The starting design is an antibody Fv against a STAS domain-containing protein from Aliamphritea. The target sequence shown may be just one domain of that protein.

Target: MAPFSCKPEAPDTLLLSGDLIFATAEHARQVTEARLAERTGRVVMDFSEISRVDSSALAFWLSCQRLAERNSLSLEAYNFPDEMVQMAELVGLSSSRIWK

Starting design: VH: DVQLQESGPSLVKPSQTLSLTCSVTGDSITSKHWSWIRKFPGNRLEYMGYVDSGGGTYYNPSLKSRISITRDTSKNQYYLDLNSVTTEDTATYYCANGSFGYWGQGTLVTVSA VL: DIVLTQSPATLSVTPGNSVSLSCRASQSVDRNLHWYQQKSHESPRLLIKYTDLLMSGIPSRFSGSGSGTDFTLSINSVETEDFGMYFCQQRKKKPQTFGGGTKLEIK

Computed backbone of the complex, before any changes:
């Protein structure tokens, strides 16, 4: 299991790394929402270093989207894992700013 | 903050295996993807492959039969092995993190008889 | 593989003038196009990710634009420390590929 990390890499960019699975999801939600809560305007979440995902990853993304909506953030995602893209499409979230 | 440093021989004979080490400080190699990139004479850059946070690997198809990337988590190091080298493998070899925000200094490896 | 074609190969400029460097992709990479600087005897330095996101510590005279297949790195009022090689990179499709580079040199 790779520990989850969410760190600023550029002014508008949060780099995500590690696993986004059941065992890591609550920690991932807490640290990521803290990063989002301190921001305004455009935020890019870079998934390029995320390794493993399961259905918890979708709940994580939904929580980030809900916070972004509350705070009027323009939230985008890059390199969303293929498994997450498939899950998001099945539940109708494919209209978000998700770039591969 | 995060620092990467390549080490290994500067001269390798044709048909041998080129072996390099990347030493990582300031971060755990189990938290990120870690890459190898090389720059040929003439300034052409080629992405070679990575090891991910779980130990899985990706290799550029152009190198797939010759390349191996491994790691030692207790030493916080990852490695490049490139088999059956020819003079066309002469290049500066870089290690970098998966987001390419941090690069090693590069090490020139010359393949010559 | 996605081929990135950078132009011009060499660009000569007097410090204080502005320049634009071109990167064209053989197929769409959406916004997944990144720019690097490499000065003599140094490793590459990531300047811009995802077309236009300037990395921390990079001077604001650098900017990026484009989408799909056509991308531009702009340097407003070139300074003497800016001379060197510039590379674009796509990460849309594996293997990640780099352009052939543009050498920025003093005129």
């Amino acid at each position: 299991m790779a520990p989850f990390s969410c760190k600023p890499e550029a002014p508008d960019t949060l780099l995500l790394s590690g696993d986004l699975i059941f065992a890591t999801a609550e920690h991932a939600r807490q640290v990521t929402e803290a990063r989002l809560a301190e921001r305004t305007g455009r935020v890019v979440m870079d998934f390029s270093e995320i390794s493993r995902v399961d259905s918890s990853a979708l709940a994580f993304w939904l929580s980030c989207q809900r916070l972004a909506e509350r705070n009027s953030l323009s939230l985008e995602a890059y390199n969303f894992p293929d498994e997450m893209v498939q899950m998001a499409e099945l539940v109708g979230l494919s209209s978000s700013r998700i770039w591969k | 903050d995060v620092q990467l440093q390549e080490s290994g021989p500067s001269l390798v004979k044709p048909s041998q295996t080129l072996s390099l080490t990347c030493s990582v400080t300031g971060d755990s190699i189990t938290s990120k993807h870690w890459s190898w990139i090389r720059k040929f004479p003439g300034n052409r850059l080629e992405y070679m492959g990575y090891v991910d946070s779980g130990g899985g690997t990706y290799y550029n198809p152009s190198l797939k039969s010759r390349i191996s990337i491994t790691r030692d988590t207790s030493k916080n190091q990852y490695y490049l092995d490139l088999n059956s080298v020819t003079t066309e493998d002469t290049a500066t070899y870089y290690c970098a993190n998966g987001s390419f925000g941090y690069w090693g200094q590069g090490t020139l490896v010359t393949v010559s008889a | 593989d996605i081929v990135l074609t950078q132009s011009p190969a060499t660009l000569s400029v007097t410090p204080g003038n502005s320049v634009s460097l071109s990167c064209r992709a053989s197929q769409s990479v959406d916004r997944n196009l990144h720019w690097y600087q490499q000065k003599s005897h140094e490793s590459p330095r990531l300047l811009i990710k995802y077309t236009d996101l300037l990395m921390s510590g990079i001077p604001s005279r650098f900017s990026g634009s484009g989408s799909g297949t056509d991308f531009t790195l702009s340097i407003n009022s070139v300074e003497t420390e800016d001379f060197g090689m510039y590379f674009c990179q796509q990460r849309k499709k594996k293997p990640q590929t780099f352009g052939g580079g543009t050498k920025l040199e003093i005129k």

Residues are numbered sequentially along each chain, not by an antibody scheme. The heavy-chain CDRs gather around the target loop carrying E49 and S51. Light-chain CDR-L2 lies across the strands bearing target V44, D46 and Y78, with salt bridges on either side to target E9 and R42.

Every structure here, and every gain, loss or lack of change in binding, is a computed estimate rather than a measurement. Each design is made from and compared with the template, the best design so far.

## Design 1

Light-chain D30->Y replaces a CDR-L1 aspartate that only grazes target K100. No real change is predicted, and the template stays. The tyrosine rests against K100, but this peripheral contact seems to add little.

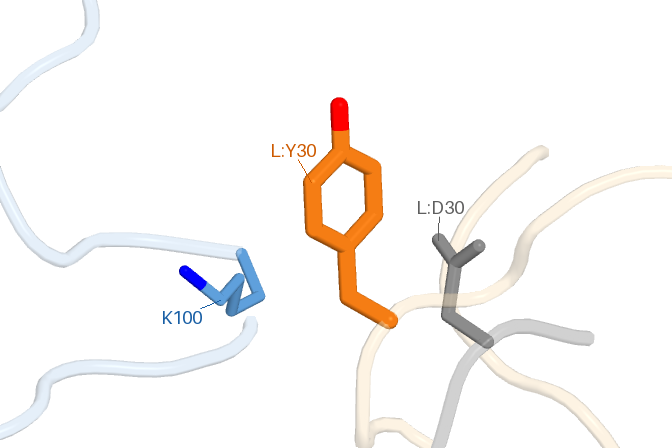
Light-chain D30->Y beside target K100, with the old side chain gray, the new one orange and target residues blue. Here and below, any dashes link polar atoms that lie close in one sampled model; the text goes by what most predictions agree on, which may be fewer bonds.

## Design 2

Light-chain K49->I removes a framework lysine that forms salt bridges with target E9 and D46, while light-chain M55->A shortens another neighbor of E9. The prediction is essentially unchanged, so neither is kept. I49 meets target T13, and A55 just reaches target A10. The bridges may be worth little, or new contacts, such as heavy-chain S99 against E9, may compensate.

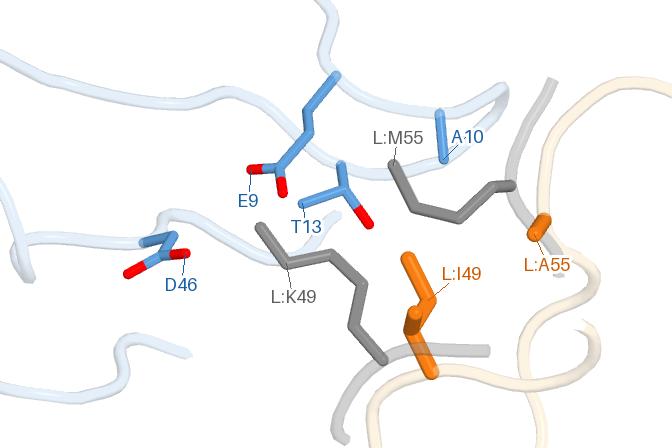
Light-chain K49->I and M55->A with target E9, A10, T13 and D46.

## Design 3

Heavy-chain S31->R changes a residue with a backbone hydrogen bond to target S17. Light-chain Y50->D removes a ring that lies against target D46 and Y78 and hydrogen-bonds to D46 and N79. The pair brings a large predicted loss and is dropped. No reliable binding pose emerges. An acid beside D46 could be repelled, but the two mutations cannot be separated.

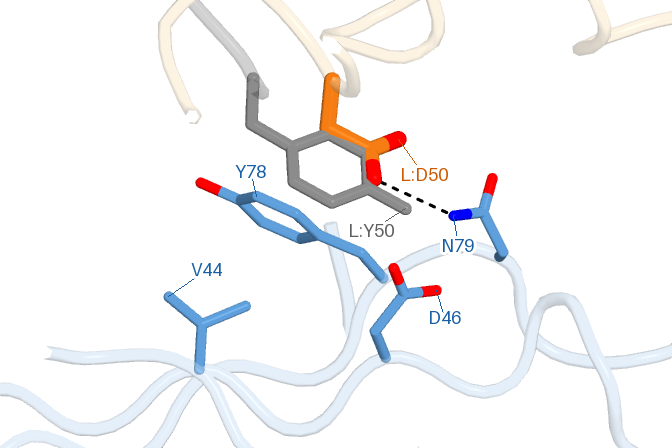
Light-chain Y50->D with target V44, D46, Y78 and N79.

## Design 4

Light-chain D30->G strips away the side chain that skims target K100. The predicted effect is neutral, leaving the template as it is. Glycine makes no lasting contact, which suggests the aspartate contributes little.

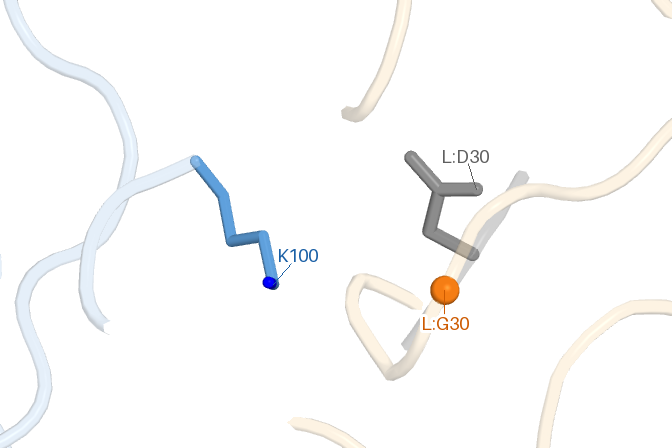
Light-chain D30->G near target K100.

## Design 5

Light-chain Y50->F deletes the hydroxyl from the CDR-L2 tyrosine that hydrogen-bonds to target D46 and N79. This gives a predicted gain and becomes the template. Both bonds disappear, but the ring keeps its hold on D46 and Y78 and adds target V44. A hydroxyl must shed water to enter an interface, and these bonds may not repay that cost as well as nonpolar packing does.

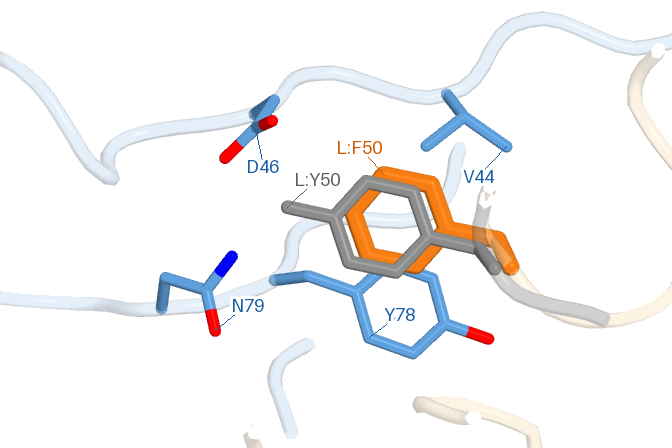
Light-chain Y50->F with target V44, D46, Y78 and N79.

## Design 6

Heavy-chain G54->N adds a side chain at a CDR-H2 position with no stable target contact. A predicted gain follows, and N54 is carried forward. The asparagine hydrogen-bonds to target D19 and leans on target R52. Its neutral amide probably suits a spot with both charges nearby, extending the interface with little bulk.

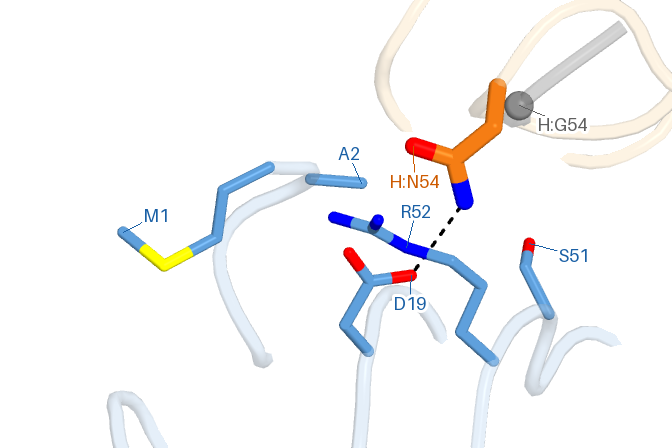
Heavy-chain G54->N with target M1, A2, D19, S51 and R52.

## Design 7

Heavy-chain K32->R replaces a CDR-H1 lysine that lies against target E49 and near the like charge of target K7. Heavy-chain S53->A removes a hydroxyl bonded to target S51. Together they yield a predicted gain, and both enter the template. R32 forms salt bridges with target E9 and E49, while A53 only brushes A2 and S51. Arginine's broad charged group plausibly spans the two acids better, although neither mutation is tested alone.

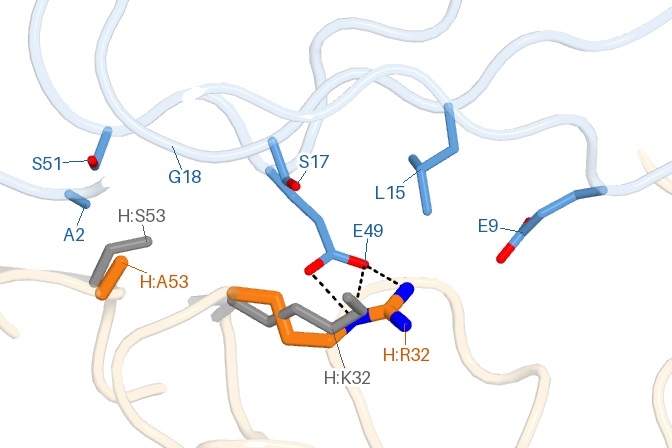
Heavy-chain K32->R and S53->A with target residues including A2, E9, E49 and S51.

## Design 8

Heavy-chain H33->K swaps out a histidine that sits against target E49 and hydrogen-bonds to it and to the S48 backbone. Predicted binding holds level, and H33 stays. The lysine keeps those contacts and adds a bond to the target I50 backbone, while heavy-chain N54 loses a bond to target S51. The exchange appears to be even.

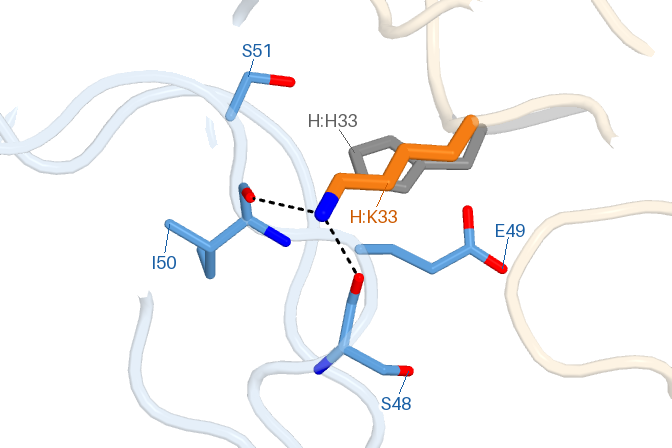
Heavy-chain H33->K with target S48, E49, I50 and S51.

## Design 9

Light-chain D52->E lengthens the acid paired with target R42. There is neither a predicted gain nor a loss, so the template stands. Glutamate makes the same salt bridge, suggesting that either length will do.

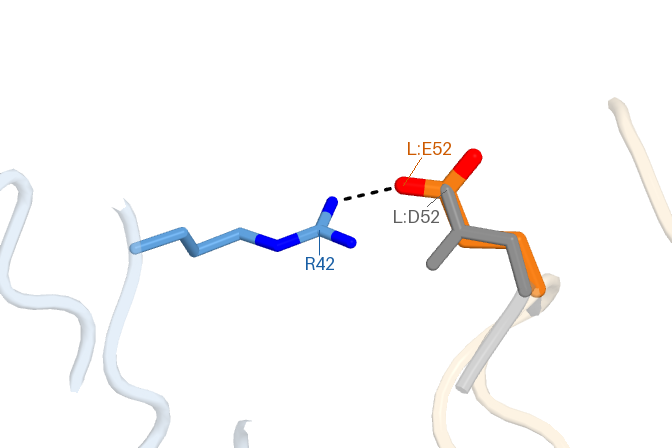
Light-chain D52->E with target R42.

## Design 10

Light-chain L54->R puts a charge in place of a leucine at the fringe of target A10 and P11. The prediction hardly moves, and L54 is retained. Arginine is just as loosely engaged, apparently finding no partner.

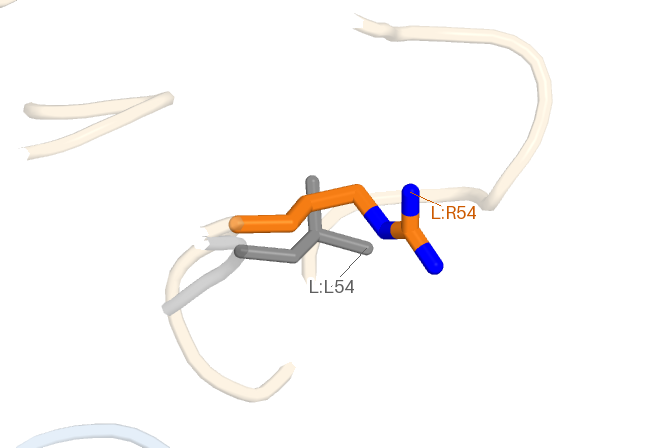
Light-chain L54->R, with no target residue close enough to be drawn.

## Design 11

Light-chain D30->Y again replaces the aspartate at the edge of target K100, and light-chain F50->Y restores the hydroxyl to the ring on target V44, D46 and Y78. The result is a predicted loss, and both are discarded. Y30 now touches target W99. Y50 regains its bonds to D46 and N79 but leaves V44. Given designs 1 and 5, the hydroxyl is the likelier cause.

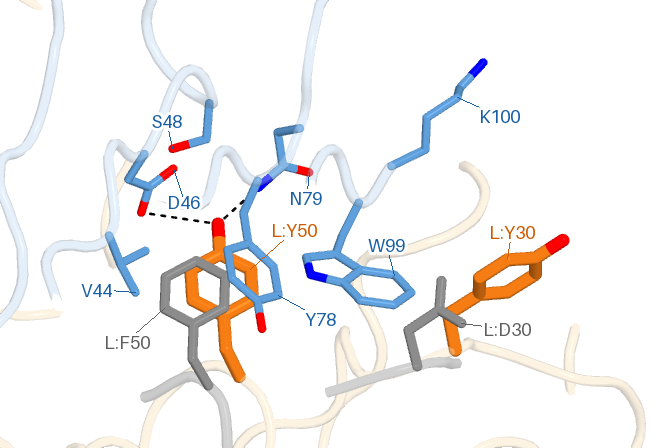
Light-chain F50->Y and D30->Y with target residues including V44, D46, Y78, N79, W99 and K100.

## Design 12

Light-chain F50->W enlarges the ring covering target V44, D46 and Y78. A predicted loss leaves F50 in place. Tryptophan keeps all three contacts and hydrogen-bonds to target T13, but light-chain K49 loses its bridge to D46 and light-chain L53 comes off V44. The larger ring seems to crowd its neighbors.

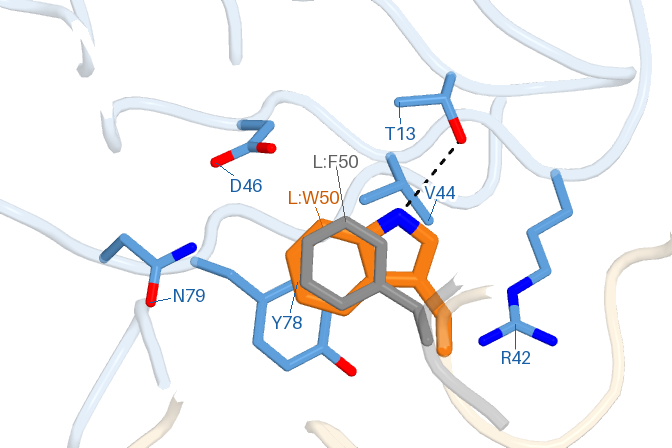
Light-chain F50->W with target residues including T13, V44, D46 and Y78.

## Design 13

Heavy-chain G98->R puts a long side chain on a CDR-H3 glycine that lightly touches target E49. It registers a predicted loss and is not kept. R98 lies along target S48 and E49 and hydrogen-bonds to both. However, heavy-chain R32 loses its bridge to E49, and heavy-chain D52 and N54 part from target S51. The new contacts probably displace better ones.

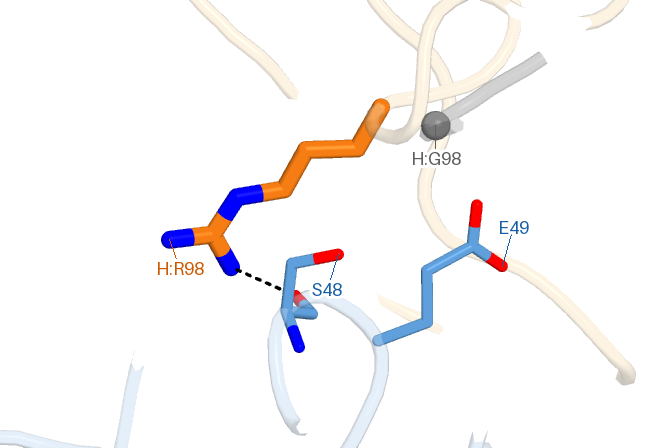
Heavy-chain G98->R with target S48 and E49.

## Design 14

Light-chain F50->R trades the ring on target V44, D46 and Y78 for a positive charge. The predicted loss is large, and the template is unchanged. Rather than pairing with D46, the arginine reaches target E76 and the A77 backbone, keeping only Y78 of the original three. A new salt bridge seems a poor substitute for covering this patch.

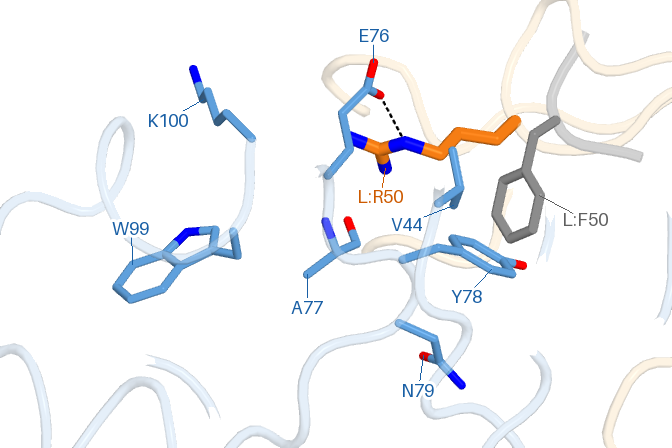
Light-chain F50->R with target residues including V44, E76, A77 and Y78.

## Design 15

Heavy-chain R32->K changes the residue bridging target E9 and E49. Heavy-chain N54->Y replaces the amide that bonds to target D19 and S51 and touches R52. Both are set aside after a large predicted loss. K32 makes neither bridge and sits near target K7, while Y54 spreads over target M1, A2, D19, S51 and R52. Those extra contacts do not rescue the design; the lost bridges, the ring's bulk or both may be responsible.

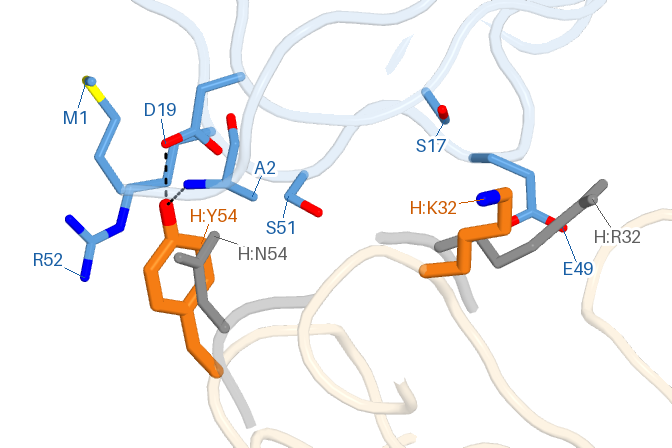
Heavy-chain N54->Y and R32->K with target residues including A2, D19, E49, S51 and R52.

## Design 16

Heavy-chain G98->D and light-chain D30->F alter two residues with only glancing contacts, to target E49 and K100 respectively. They produce a large predicted loss and go no further. F30 lies against K100, D98 finds no steady partner, and heavy-chain H33 loses its bond to the target S48 backbone. Since position 30 tolerates tyrosine and glycine, suspicion falls on the acid placed near E49, though it is not isolated.

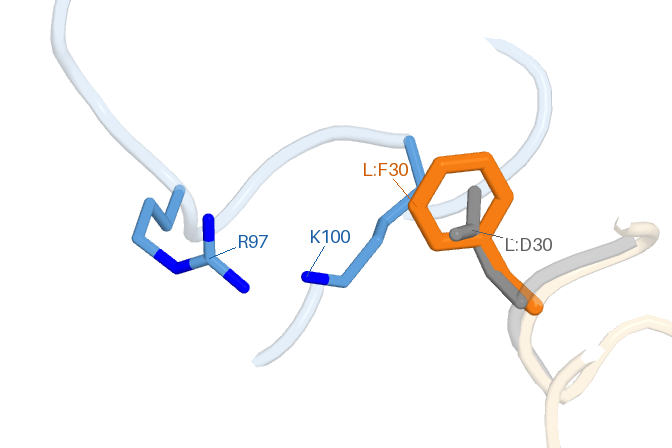
Light-chain D30->F with target R97 and K100.

## Design 17

Heavy-chain F100->S shrinks a CDR-H3 residue with no consistent target contact, and light-chain D30->I replaces the aspartate that grazes target K100. The combination is a predicted gain and becomes the template. S100 hydrogen-bonds to target E9, and I30 rests on K100. Heavy-chain S99 gives up its own bond to E9 for one to target S48, and heavy-chain N97 bonds to target E49. The small serine may let CDR-H3 settle better, but the credit belongs to the pair.

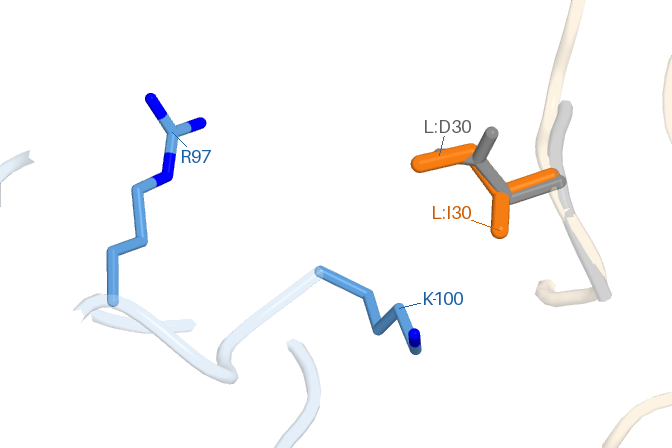
Light-chain D30->I with target R97 and K100.

## Design 18

Light-chain I30->P changes the residue against target K100, and light-chain F50->D removes the ring from target V44, D46 and Y78. A large predicted loss results, so the template stays. P30 loses touch with the target. D50 still meets Y78 but sits close to the like charge of D46. Repulsion and lost packing would fit design 3 too, though proline may also contribute.

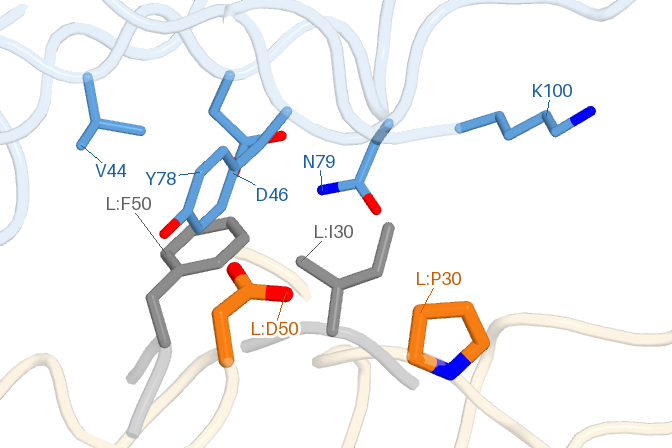
Light-chain F50->D and I30->P with target V44, D46, Y78, N79 and K100.

## The best design

Design 17 is the best overall, with a large predicted gain over the start and a confidently modelled interface. It carries heavy-chain K32->R, S53->A, G54->N and F100->S, and light-chain D30->I and Y50->F.

Sequence: VH: DVQLQESGPSLVKPSQTLSLTCSVTGDSITSRHWSWIRKFPGNRLEYMGYVDANGGTYYNPSLKSRISITRDTSKNQYYLDLNSVTTEDTATYYCANGSSGYWGQGTLVTVSA VL: DIVLTQSPATLSVTPGNSVSLSCRASQSVIRNLHWYQQKSHESPRLLIKFTDLLMSGIPSRFSGSGSGTDFTLSINSVETEDFGMYFCQQRKKKPQTFGGGTKLEIK

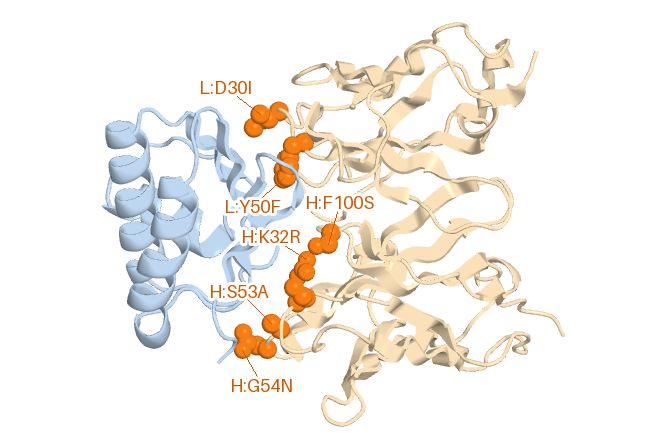
The whole final complex, with the target pale blue, the binder pale orange and side chains that differ from the start as orange spheres.

## What the target wants

On target V44, D46 and Y78, the predictions favor phenylalanine at light-chain 50. Tyrosine and tryptophan do less well, and every design that puts a charge there shows a large predicted loss. Nearby, either acid at light-chain 52 pairs with target R42.

Around target E9 and E49, the favored arrangement is arginine at heavy-chain 32, histidine or lysine at 33, and small polar residues at 97, 99 and 100, although R32 and S100 each arrive with a second mutation. Heavy-chain 98 is best left as glycine, avoiding bulk or negative charge. Target D19, S51 and R52 are well served by a compact amide at heavy-chain 54.

Light-chain 30 and 54 appear more tolerant. Across the interface, the predictions favor side chains that fit without dislodging their neighbors over those that simply add contacts.